Engineer: The target is large ribosomal subunit protein uL29 from Actinomycetes: MMAVATADELRSLSGDELVDKLREAKEELFNLRFQAATGQLSNNRRLRAVRRDIAKIYTVMRERELGITGDPALVAGAADDDATQSERA

The starting antibody Fv, numbered sequentially along each chain, is: VH: QVQLVQSGAEVKKPGASVKVSCKASGYTFTSHLMNWVRQAPRQGLEWMGMINPIKGEARYAQKFKDRVTMTRDTSTSTVYMELSSLRSEDTAVYYCARDTLDYGSFSLDYWGQGTLVTVSS VL: DIVMTQTPLSLSVTPGQPASISCRSSESLDDDDGFLDLYWYLHKPGQPPQLLIYLASNRYSGVPDRFSGSGSGTDFTLKISRVEAEDVGVYYCMQDNLSQYTFGGGTKVEIK

A model of the two together, with the target as the first chain:
């Protein structure tokens, strides 16, 4: 299992791979929520890390939808190309 | 299009049980947790619990823990909430609501139409 | 057990005027990563509740930009910059703590 995935690592994945990563991350977050509720999770670091991974995956998927990658002229036209906020979605 | 369609209204006597269904369509059933929320007349919203459709595990609000059971059937994309030992105070509209993990949130993005359960003698 | 307190209990607003709804939590909702698990819903008459704001300040898809959420710690606010007739209903804040949701008591918004 990879440690916390970077945005650059995610950008190397195909669209299908990103969808699979998102599904896997959501499944893990589902399970961590139950562990947190029973007091079995001694701290929330893993839960927060998985939440961040989900947010990053959405950011990368959105960048590809908008065509932000590669071309400086196209990137200049899409000035907010890697702000990575949940509000962008 | 995401839809959550619930079973019809129920009238029950005190001491009975009720089982409400919620059929999901328009998305991958196992990709989202499902919640149950109720609203008694002139009351606010009250969360009852959630179910993990992948494993069938459920977590209940403390108030309902010993009277509620949540189950699911992945072959029909349906979740169920059963509330036993009904009291008049259980008269309410019961909603299923889909949990979303989009953007790392824990929000309820789609809700069923609601099922009125009336408990009267 | 986190208690969510909403004020006011009701608002009567002239169409086109702003409205502001407060939600206070009994414990801080801040975390180290900036995920504020505070959510706003609108329950219109005859309809199920609908999501307006997620993670304290983000508008859900299709929500008009006259709605905005803000706050941190224990104090959160939903603002409607210009109230319209379709905004009538009961507004609820909700928080998540250890996979248990708690709703505020609701704020009824009516047109004056």
């Amino acid at each position: 299992m990879m440690a916390v995935a970077t945005a650059d690592e995610l950008r190397s994945l195909s669209g299908d791979e990103l969808v699979d990563k998102l599904r896997e991350a959501k499944e893990e977050l589902f399970n961590l929520r139950f562990q947190a509720a029973t007091g079995q999770l001694s701290n929330n670091r893993r839960l927060r890390a998985v939440r961040r991974d989900i947010a990053k995956i959405y950011t990368v998927m959105r960048e590809r939808e908008l065509g932000i990658t590669g071309d400086p002229a196209l990137v200049a036209g899409a000035a907010d190309d890697d702000a990575t906020q949940s509000e962008r979605a | 299009q995401v839809q959550l369609v619930q079973s019809g209204a129920e009238v029950k006597k005190p001491g009975a049980s009720v089982k409400v269904s919620c059929k999901a369509s328009g998305y991958t059933f196992t990709s989202h947790l499902m919640n149950w929320v109720r609203q008694a007349p002139r009351q606010g919203l009250e969360w009852m619990g959630m179910i993990n459709p992948i494993k069938g595990e459920a977590r209940y609000a403390q108030k309902f823990k010993d009277r509620v059971t949540m189950t699911r059937d992945t072959s029909t994309s349906t979740v169920y909430m059963e509330l036993s030992s009904l009291r008049s105070e259980d008269t309410a509209v019961y909603y299923c609501a889909r949990d979303t993990l989009d953007y790392g949130s824990f929000s309820l993005d789609y809700w069923g139409q609601g099922t009125l359960v009336t408990v009267s003698s | 057990d986190i208690v969510m307190t909403q004020t006011p209990l009701s608002l009567s607003v002239t169409p086109g005027q702003p409205a502001s709804i407060s939600c206070r939590s009994s414990e801080s909702l801040d975390d180290d990563d900036g995920f504020l698990d505070l959510y706003w819903y609108l329950h219109k008459p005859g309809q199920p509740p609908q999501l307006l704001i997620y993670l304290a300040s983000n508008r859900y898809s299709g929500v008009p930009d006259r709605f905005s959420g803000s706050g941190s710690g224990t104090d959160f606010t939903l603002k409607i910059s210009r109230v319209e007739a379709e905004d009538v209903g009961v507004y609820y804040c909700m928080q998540d703590n250890l996979s248990q949701y708690t709703f505020g008591g609701g704020t009824k918004v009516e047109i004056k």

Analyst: The structures and binding effects are predictions, not measurements, and may be mistaken.

Engineer: What does heavy G104S do in CDR-H3?

Analyst: Predicted binding is about the same. Glycine's backbone hydrogen-bonds to target Arg51. Serine keeps that bond and adds one to the arginine's backbone, but light Phe35 loses contact with target Arg52, perhaps offsetting the gain. The starting design remains the parent.

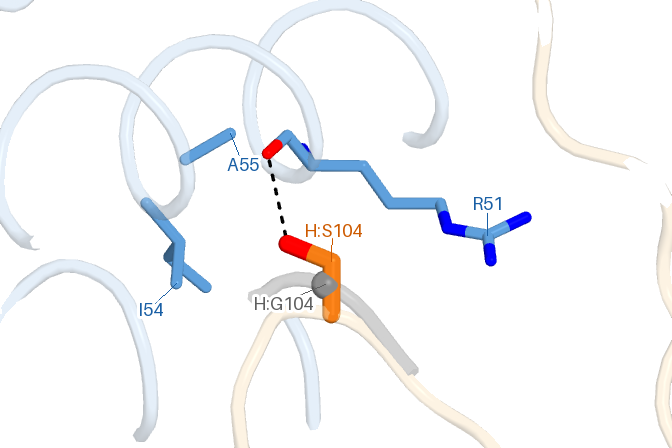
Heavy G104S beside target Arg51, Ile54 and Ala55, with the old residue gray, the new one orange and the target blue. Only one of the repeated predictions is pictured each time, with dashes for its possible hydrogen bonds; the discussion ignores those that don't recur across predictions.

Engineer: And light D37Y, in CDR-L1?

Analyst: It weakens predicted binding. Aspartate forms a salt bridge with target Arg51, which a bulky, neutral tyrosine cannot replace. That is a plausible cause, but the variant cannot be placed reliably on the target, so its contacts are unknown.

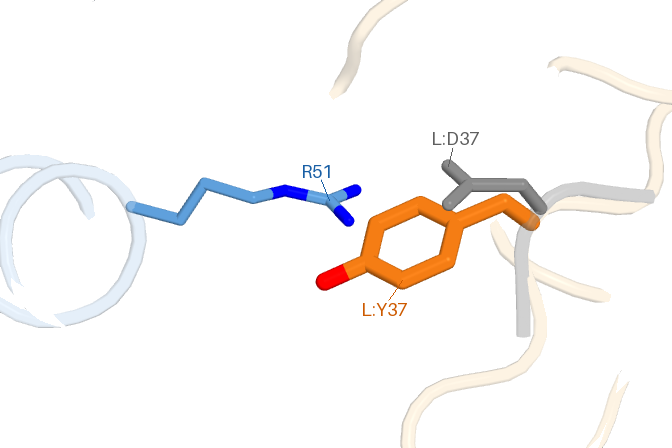
Light D37Y near target Arg51, with the variant overlaid on the parent's pose.

Engineer: What about heavy D99E, in CDR-H3?

Analyst: Predicted binding is stronger, and this becomes the parent. Both acids form a salt bridge with target Arg33, but glutamate, one carbon longer, also packs against it. Light Asp32 gains a bridge to target Arg48, and light Leu98 gains backbone hydrogen bonds to target Arg33 and Ala37. These gains seem to outweigh losing light Asp33's packing against target Arg52 and light Tyr101's hydrogen bond to target Arg33.

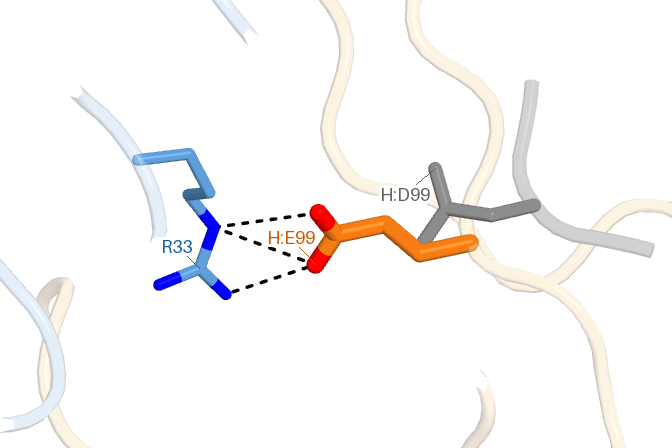
Heavy D99E beside target Arg33.

Engineer: How does heavy Y103L fare in the same loop?

Analyst: Binding is predicted to be weaker. Both side chains lie against target Tyr58, so the contacts alone don't explain it. A flat aromatic ring may fit that surface better than a branched leucine.

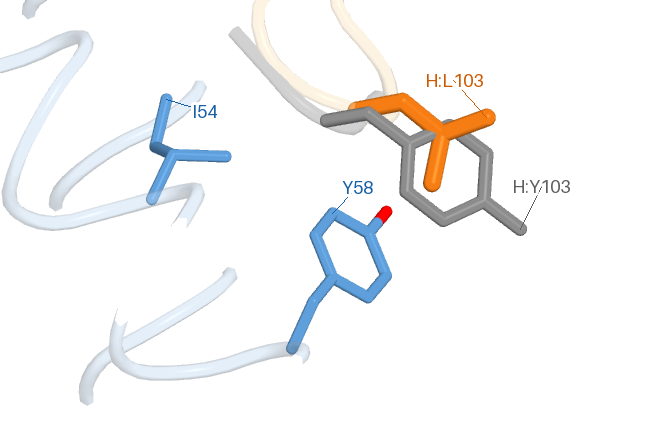
Heavy Y103L with target Ile54 and Tyr58.

Engineer: Suppose heavy I54W, heavy Y103K and light D37Q come together?

Analyst: Predicted binding weakens. In CDR-H2, tryptophan keeps isoleucine's contact with target Phe30, while lysine keeps tyrosine's with target Tyr58. Neutral glutamine only grazes target Arg51, giving up the salt bridge, although light Asp31 gains one with target Arg48. The lost charge and the lost tyrosine ring are both suspects.

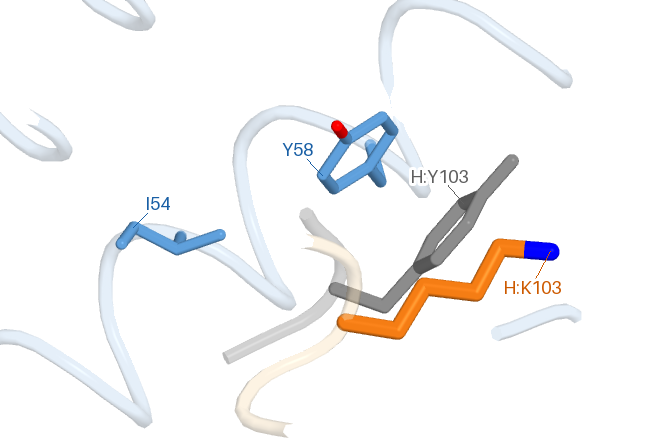
Heavy Y103K with target Ile54 and Tyr58.

Engineer: What of heavy S105I with light F35H and L98A?

Analyst: This set gives weaker predicted binding. Heavy position 105 only brushes target Arg51 either way. In CDR-L1, histidine retains phenylalanine's packing against target Arg51 but not Arg52. In CDR-L3, alanine keeps the backbone hydrogen bond to target Arg33 and drops the one to Ala37. Either loss could contribute.

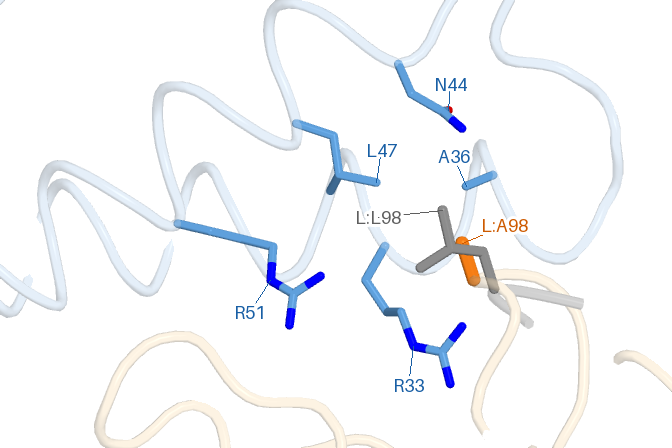
Light L98A among target Arg33, Ala36, Asn44, Leu47 and Arg51.

Engineer: And heavy F106S alone?

Analyst: Predicted binding is much weaker. This CDR-H3 phenylalanine rests against target Leu29, Arg33 and Arg51, whereas serine scarcely reaches Arg33. The ring probably fills the space between the leucine and the arginines' hydrocarbon stems, which a small polar side chain would leave open.

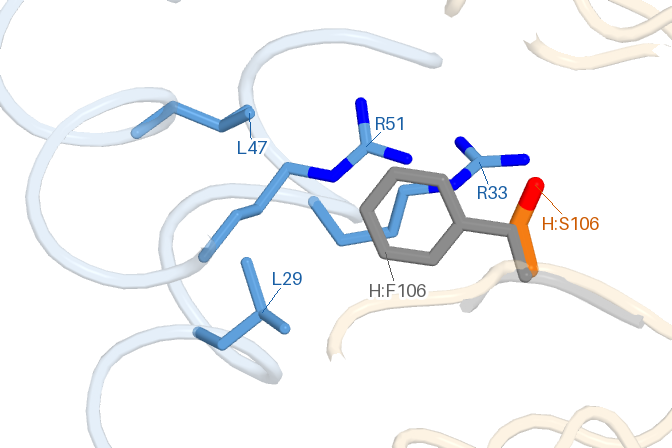
Heavy F106S among target Leu29, Arg33, Leu47 and Arg51.

Engineer: What happens with light D37E?

Analyst: Predicted binding hardly moves. Glutamate preserves the salt bridge with target Arg51, while light Asp32 loses its bridge to target Arg48. Charge seems to matter more than length at this position. The parent keeps aspartate.

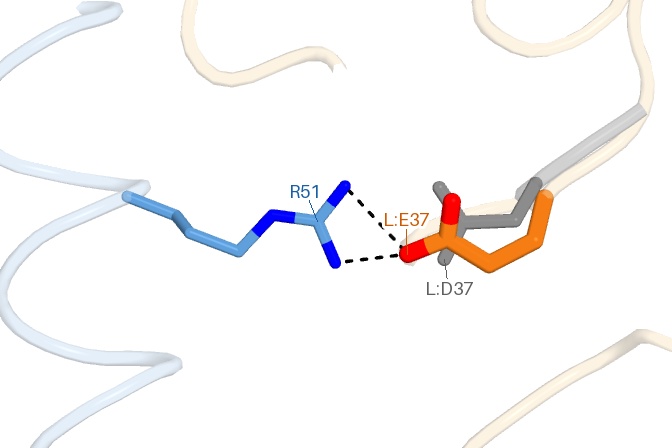
Light D37E beside target Arg51.

Engineer: How about heavy T30W, P53L and A58L?

Analyst: Together they weaken predicted binding. In CDR-H1, threonine skims target Phe30, while tryptophan settles against target Arg23. In CDR-H2, replacing proline removes its packing against target Phe30, and position 58 stays at the fringe of target Phe34. Heavy Ile54 also leaves target Phe30, light Asp32 loses its salt bridge, and light Leu98 loses its bond to target Arg33. The rigid proline may help shape its loop, but its effect isn't isolated.

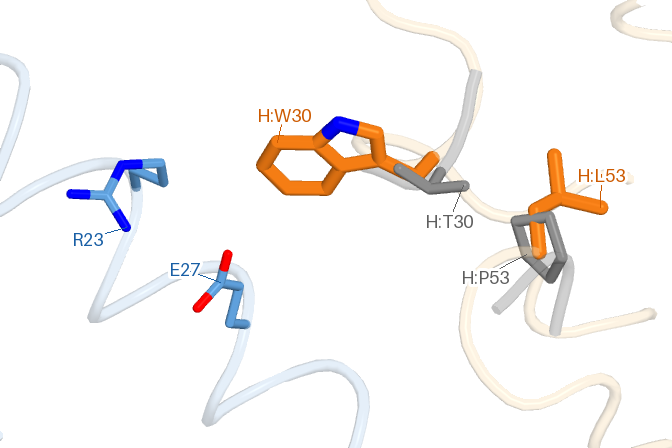
Heavy T30W and P53L near target Arg23 and Glu27, with the parent overlaid on the variant's pose.

Engineer: What does heavy K55I do in CDR-H2?

Analyst: It strengthens predicted binding. Lysine has no consistent target contact, while isoleucine lightly touches target Phe34. Elsewhere, light Leu98 gains packing against target Asn44, and light Asp32 loses its bridge to target Arg48. A nonpolar side chain may suit the aromatic neighbor, though so faint a contact explains little. The parent now carries heavy D99E and K55I.

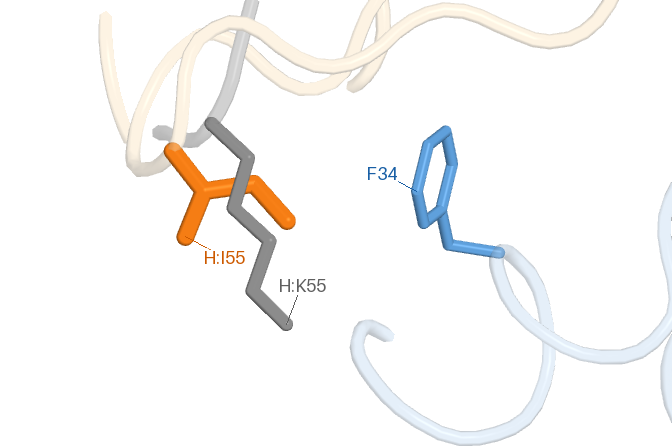
Heavy K55I beside target Phe34.

Engineer: And heavy L33I and D102I with light D31S?

Analyst: Predicted binding comes out weaker. Heavy position 33, in CDR-H1, still meets target Phe30 and Phe34, and light position 31 still only grazes target Arg48. Heavy Asp102, however, has a salt bridge to target Lys26 plus a hydrogen bond and packing with target Tyr58, and isoleucine keeps none of these. Nearby, heavy Leu101 loses target Phe30 and heavy Phe106 loses target Arg51. New contacts, including a bridge from light Asp33 to that arginine, apparently don't compensate.

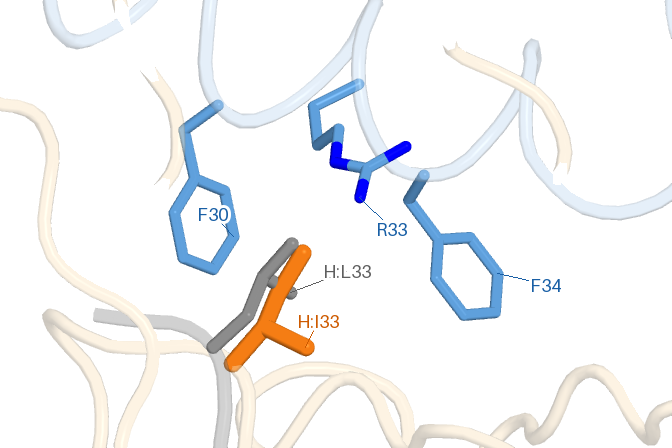
Heavy L33I, from the combined variant, with target Phe30, Arg33 and Phe34.

Engineer: What about light L36I?

Analyst: Predicted binding is essentially unchanged, and the parent stays. Neither side chain at this CDR-L1 position makes lasting contact with the target.

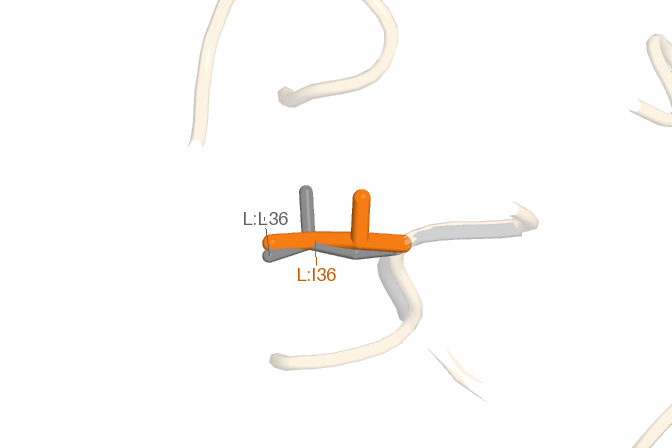
Light L36I, with no target residue near enough to draw.

Engineer: And heavy L33I by itself?

Analyst: It leaves predicted binding about level, so leucine stays. Both isomers pack against target Phe30 and Phe34. This suggests that the earlier combination suffers from its other changes, most likely the removal of heavy Asp102.

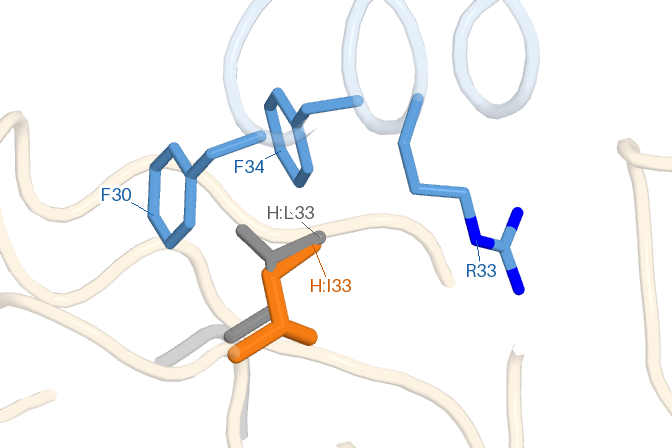
Heavy L33I alone, with target Phe30, Arg33 and Phe34.

Engineer: How do heavy L33W, I51V and E57M fare?

Analyst: Predicted binding is weaker. Tryptophan keeps both target phenylalanines and adds target Arg33. In CDR-H2, valine loses isoleucine's faint touch on target Phe34, while methionine packs there as glutamate does. Heavy Met50 and Asn52 both come away from that ring, and light Leu98 loses its backbone bond to target Ala37. Tryptophan may crowd the patch, though the other changes could share responsibility.

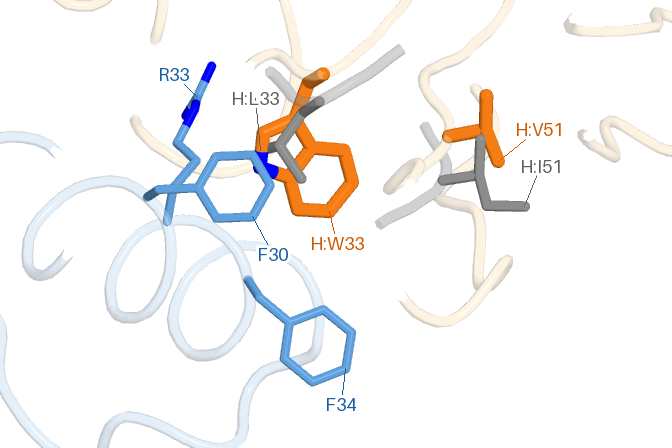
Heavy L33W and I51V with target Phe30, Arg33 and Phe34.

Engineer: What about light L98G, S99K and Y101I, all in CDR-L3?

Analyst: Predicted binding stays similar, and the parent is retained. Glycine loses leucine's packing against target Asn44 and Leu47 but keeps the backbone bonds to target Arg33 and Ala37. Lysine, like serine, only skims target Ala36 and Ala37. Isoleucine lacks the hydrogen bond to target Arg33 that tyrosine makes again in this parent. The loop may rely more on its backbone than on these side chains.

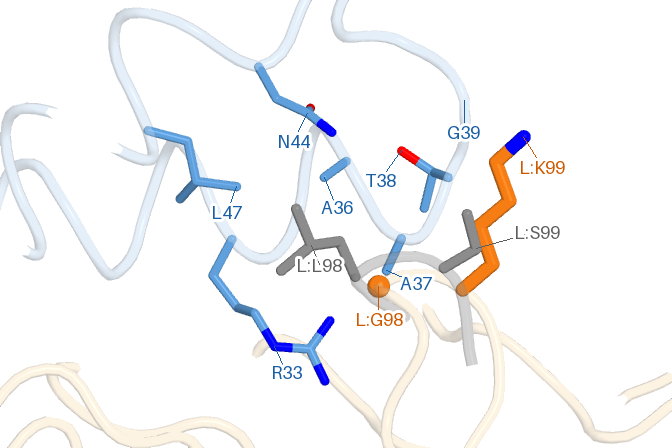
Light L98G and S99K near target Arg33, Ala36, Ala37, Asn44 and Leu47.

Engineer: And heavy M50E and E99R with light L55K?

Analyst: Binding is predicted to be far weaker, and no reliable bound arrangement emerges. In the parent, heavy Met50 packs against target Phe34 and Ala37, heavy Glu99 pairs with target Arg33, and light Leu55, in CDR-L2, brushes target Arg51. The changes would put an acid on a nonpolar patch and positive charges beside two arginines. Buried charge and repulsion are likely causes, though their shares can't be separated.

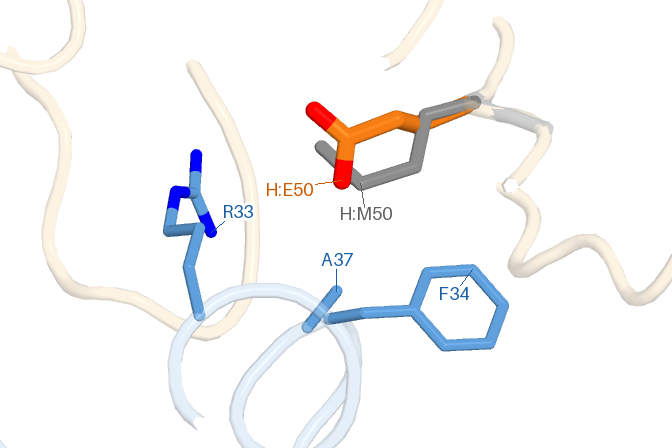
Heavy M50E near target Arg33, Phe34 and Ala37, with the variant overlaid on the parent's pose.

Engineer: What do heavy I54K, light D31E and light S99K do together?

Analyst: Predicted binding is stronger, making this the parent. Heavy Lys54 packs against target Phe30 as isoleucine does, presumably through its hydrocarbon stem. Light Glu31 loses aspartate's faint contact with target Arg48, and light Lys99, like serine, grazes target Ala36, Ala37 and Gly39. These contacts don't explain the gain, and no single change can take the credit.

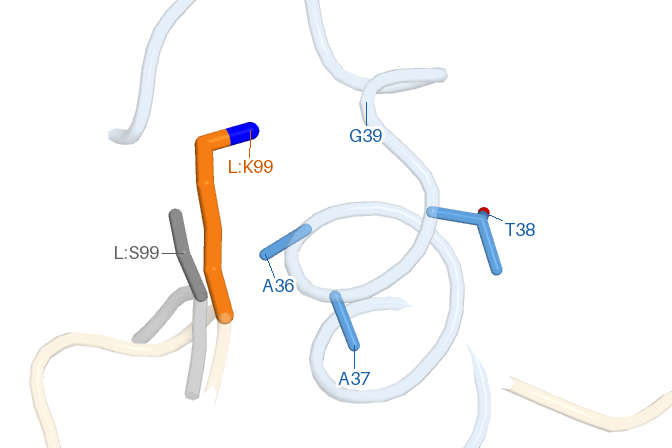
Light S99K near target Ala36, Ala37, Thr38 and Gly39.

Engineer: Which design is best overall?

Analyst: The one carrying heavy I54K, K55I and D99E with light D31E and S99K. Its predicted binding is much stronger than the starting design's, and its interface is modelled with confidence. Its sequence is: VH: QVQLVQSGAEVKKPGASVKVSCKASGYTFTSHLMNWVRQAPRQGLEWMGMINPKIGEARYAQKFKDRVTMTRDTSTSTVYMELSSLRSEDTAVYYCARETLDYGSFSLDYWGQGTLVTVSS VL: DIVMTQTPLSLSVTPGQPASISCRSSESLDEDDGFLDLYWYLHKPGQPPQLLIYLASNRYSGVPDRFSGSGSGTDFTLKISRVEAEDVGVYYCMQDNLKQYTFGGGTKVEIK

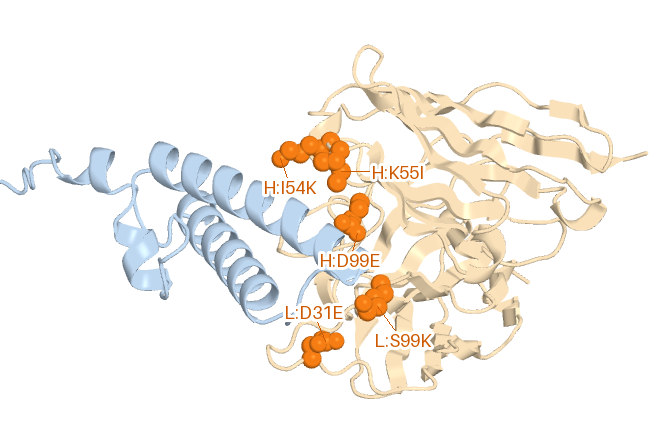
The whole final complex, with the target pale blue, the binder pale orange and side chains that differ from the start as orange spheres.

Engineer: So what does this target want from a binder?

Analyst: The predictions favor acids facing the basic residues on its helices. Heavy Glu99 and light Asp96 pair with target Arg33, with glutamate preferred over aspartate at heavy 99. Light 37 accepts either acid opposite target Arg51. Heavy Asp102 meets target Lys26 and Tyr58, light Asp32 and Asp33 meet target Arg48, and light Asp33 also reaches target Arg52.

They also favor aromatic rings among those charges: heavy Phe106 against target Leu29, Arg33 and Arg51, heavy Tyr103 against target Tyr58, and possibly light Phe35 against target Arg51 and Arg52. Target Phe30 and Phe34 suit moderately sized nonpolar partners, such as leucine or isoleucine at heavy 33, heavy Met50 and heavy Ile55. Light 98 appears to contribute chiefly backbone hydrogen bonds.

The predictions argue against a small polar residue at heavy 106, leucine at heavy 103 and tyrosine at light 37. Less certainly, because the evidence comes from combined changes, they disfavor removing the acid at heavy 102, reversing the charge at heavy 99, replacing heavy Pro53, or putting tryptophan at heavy 33.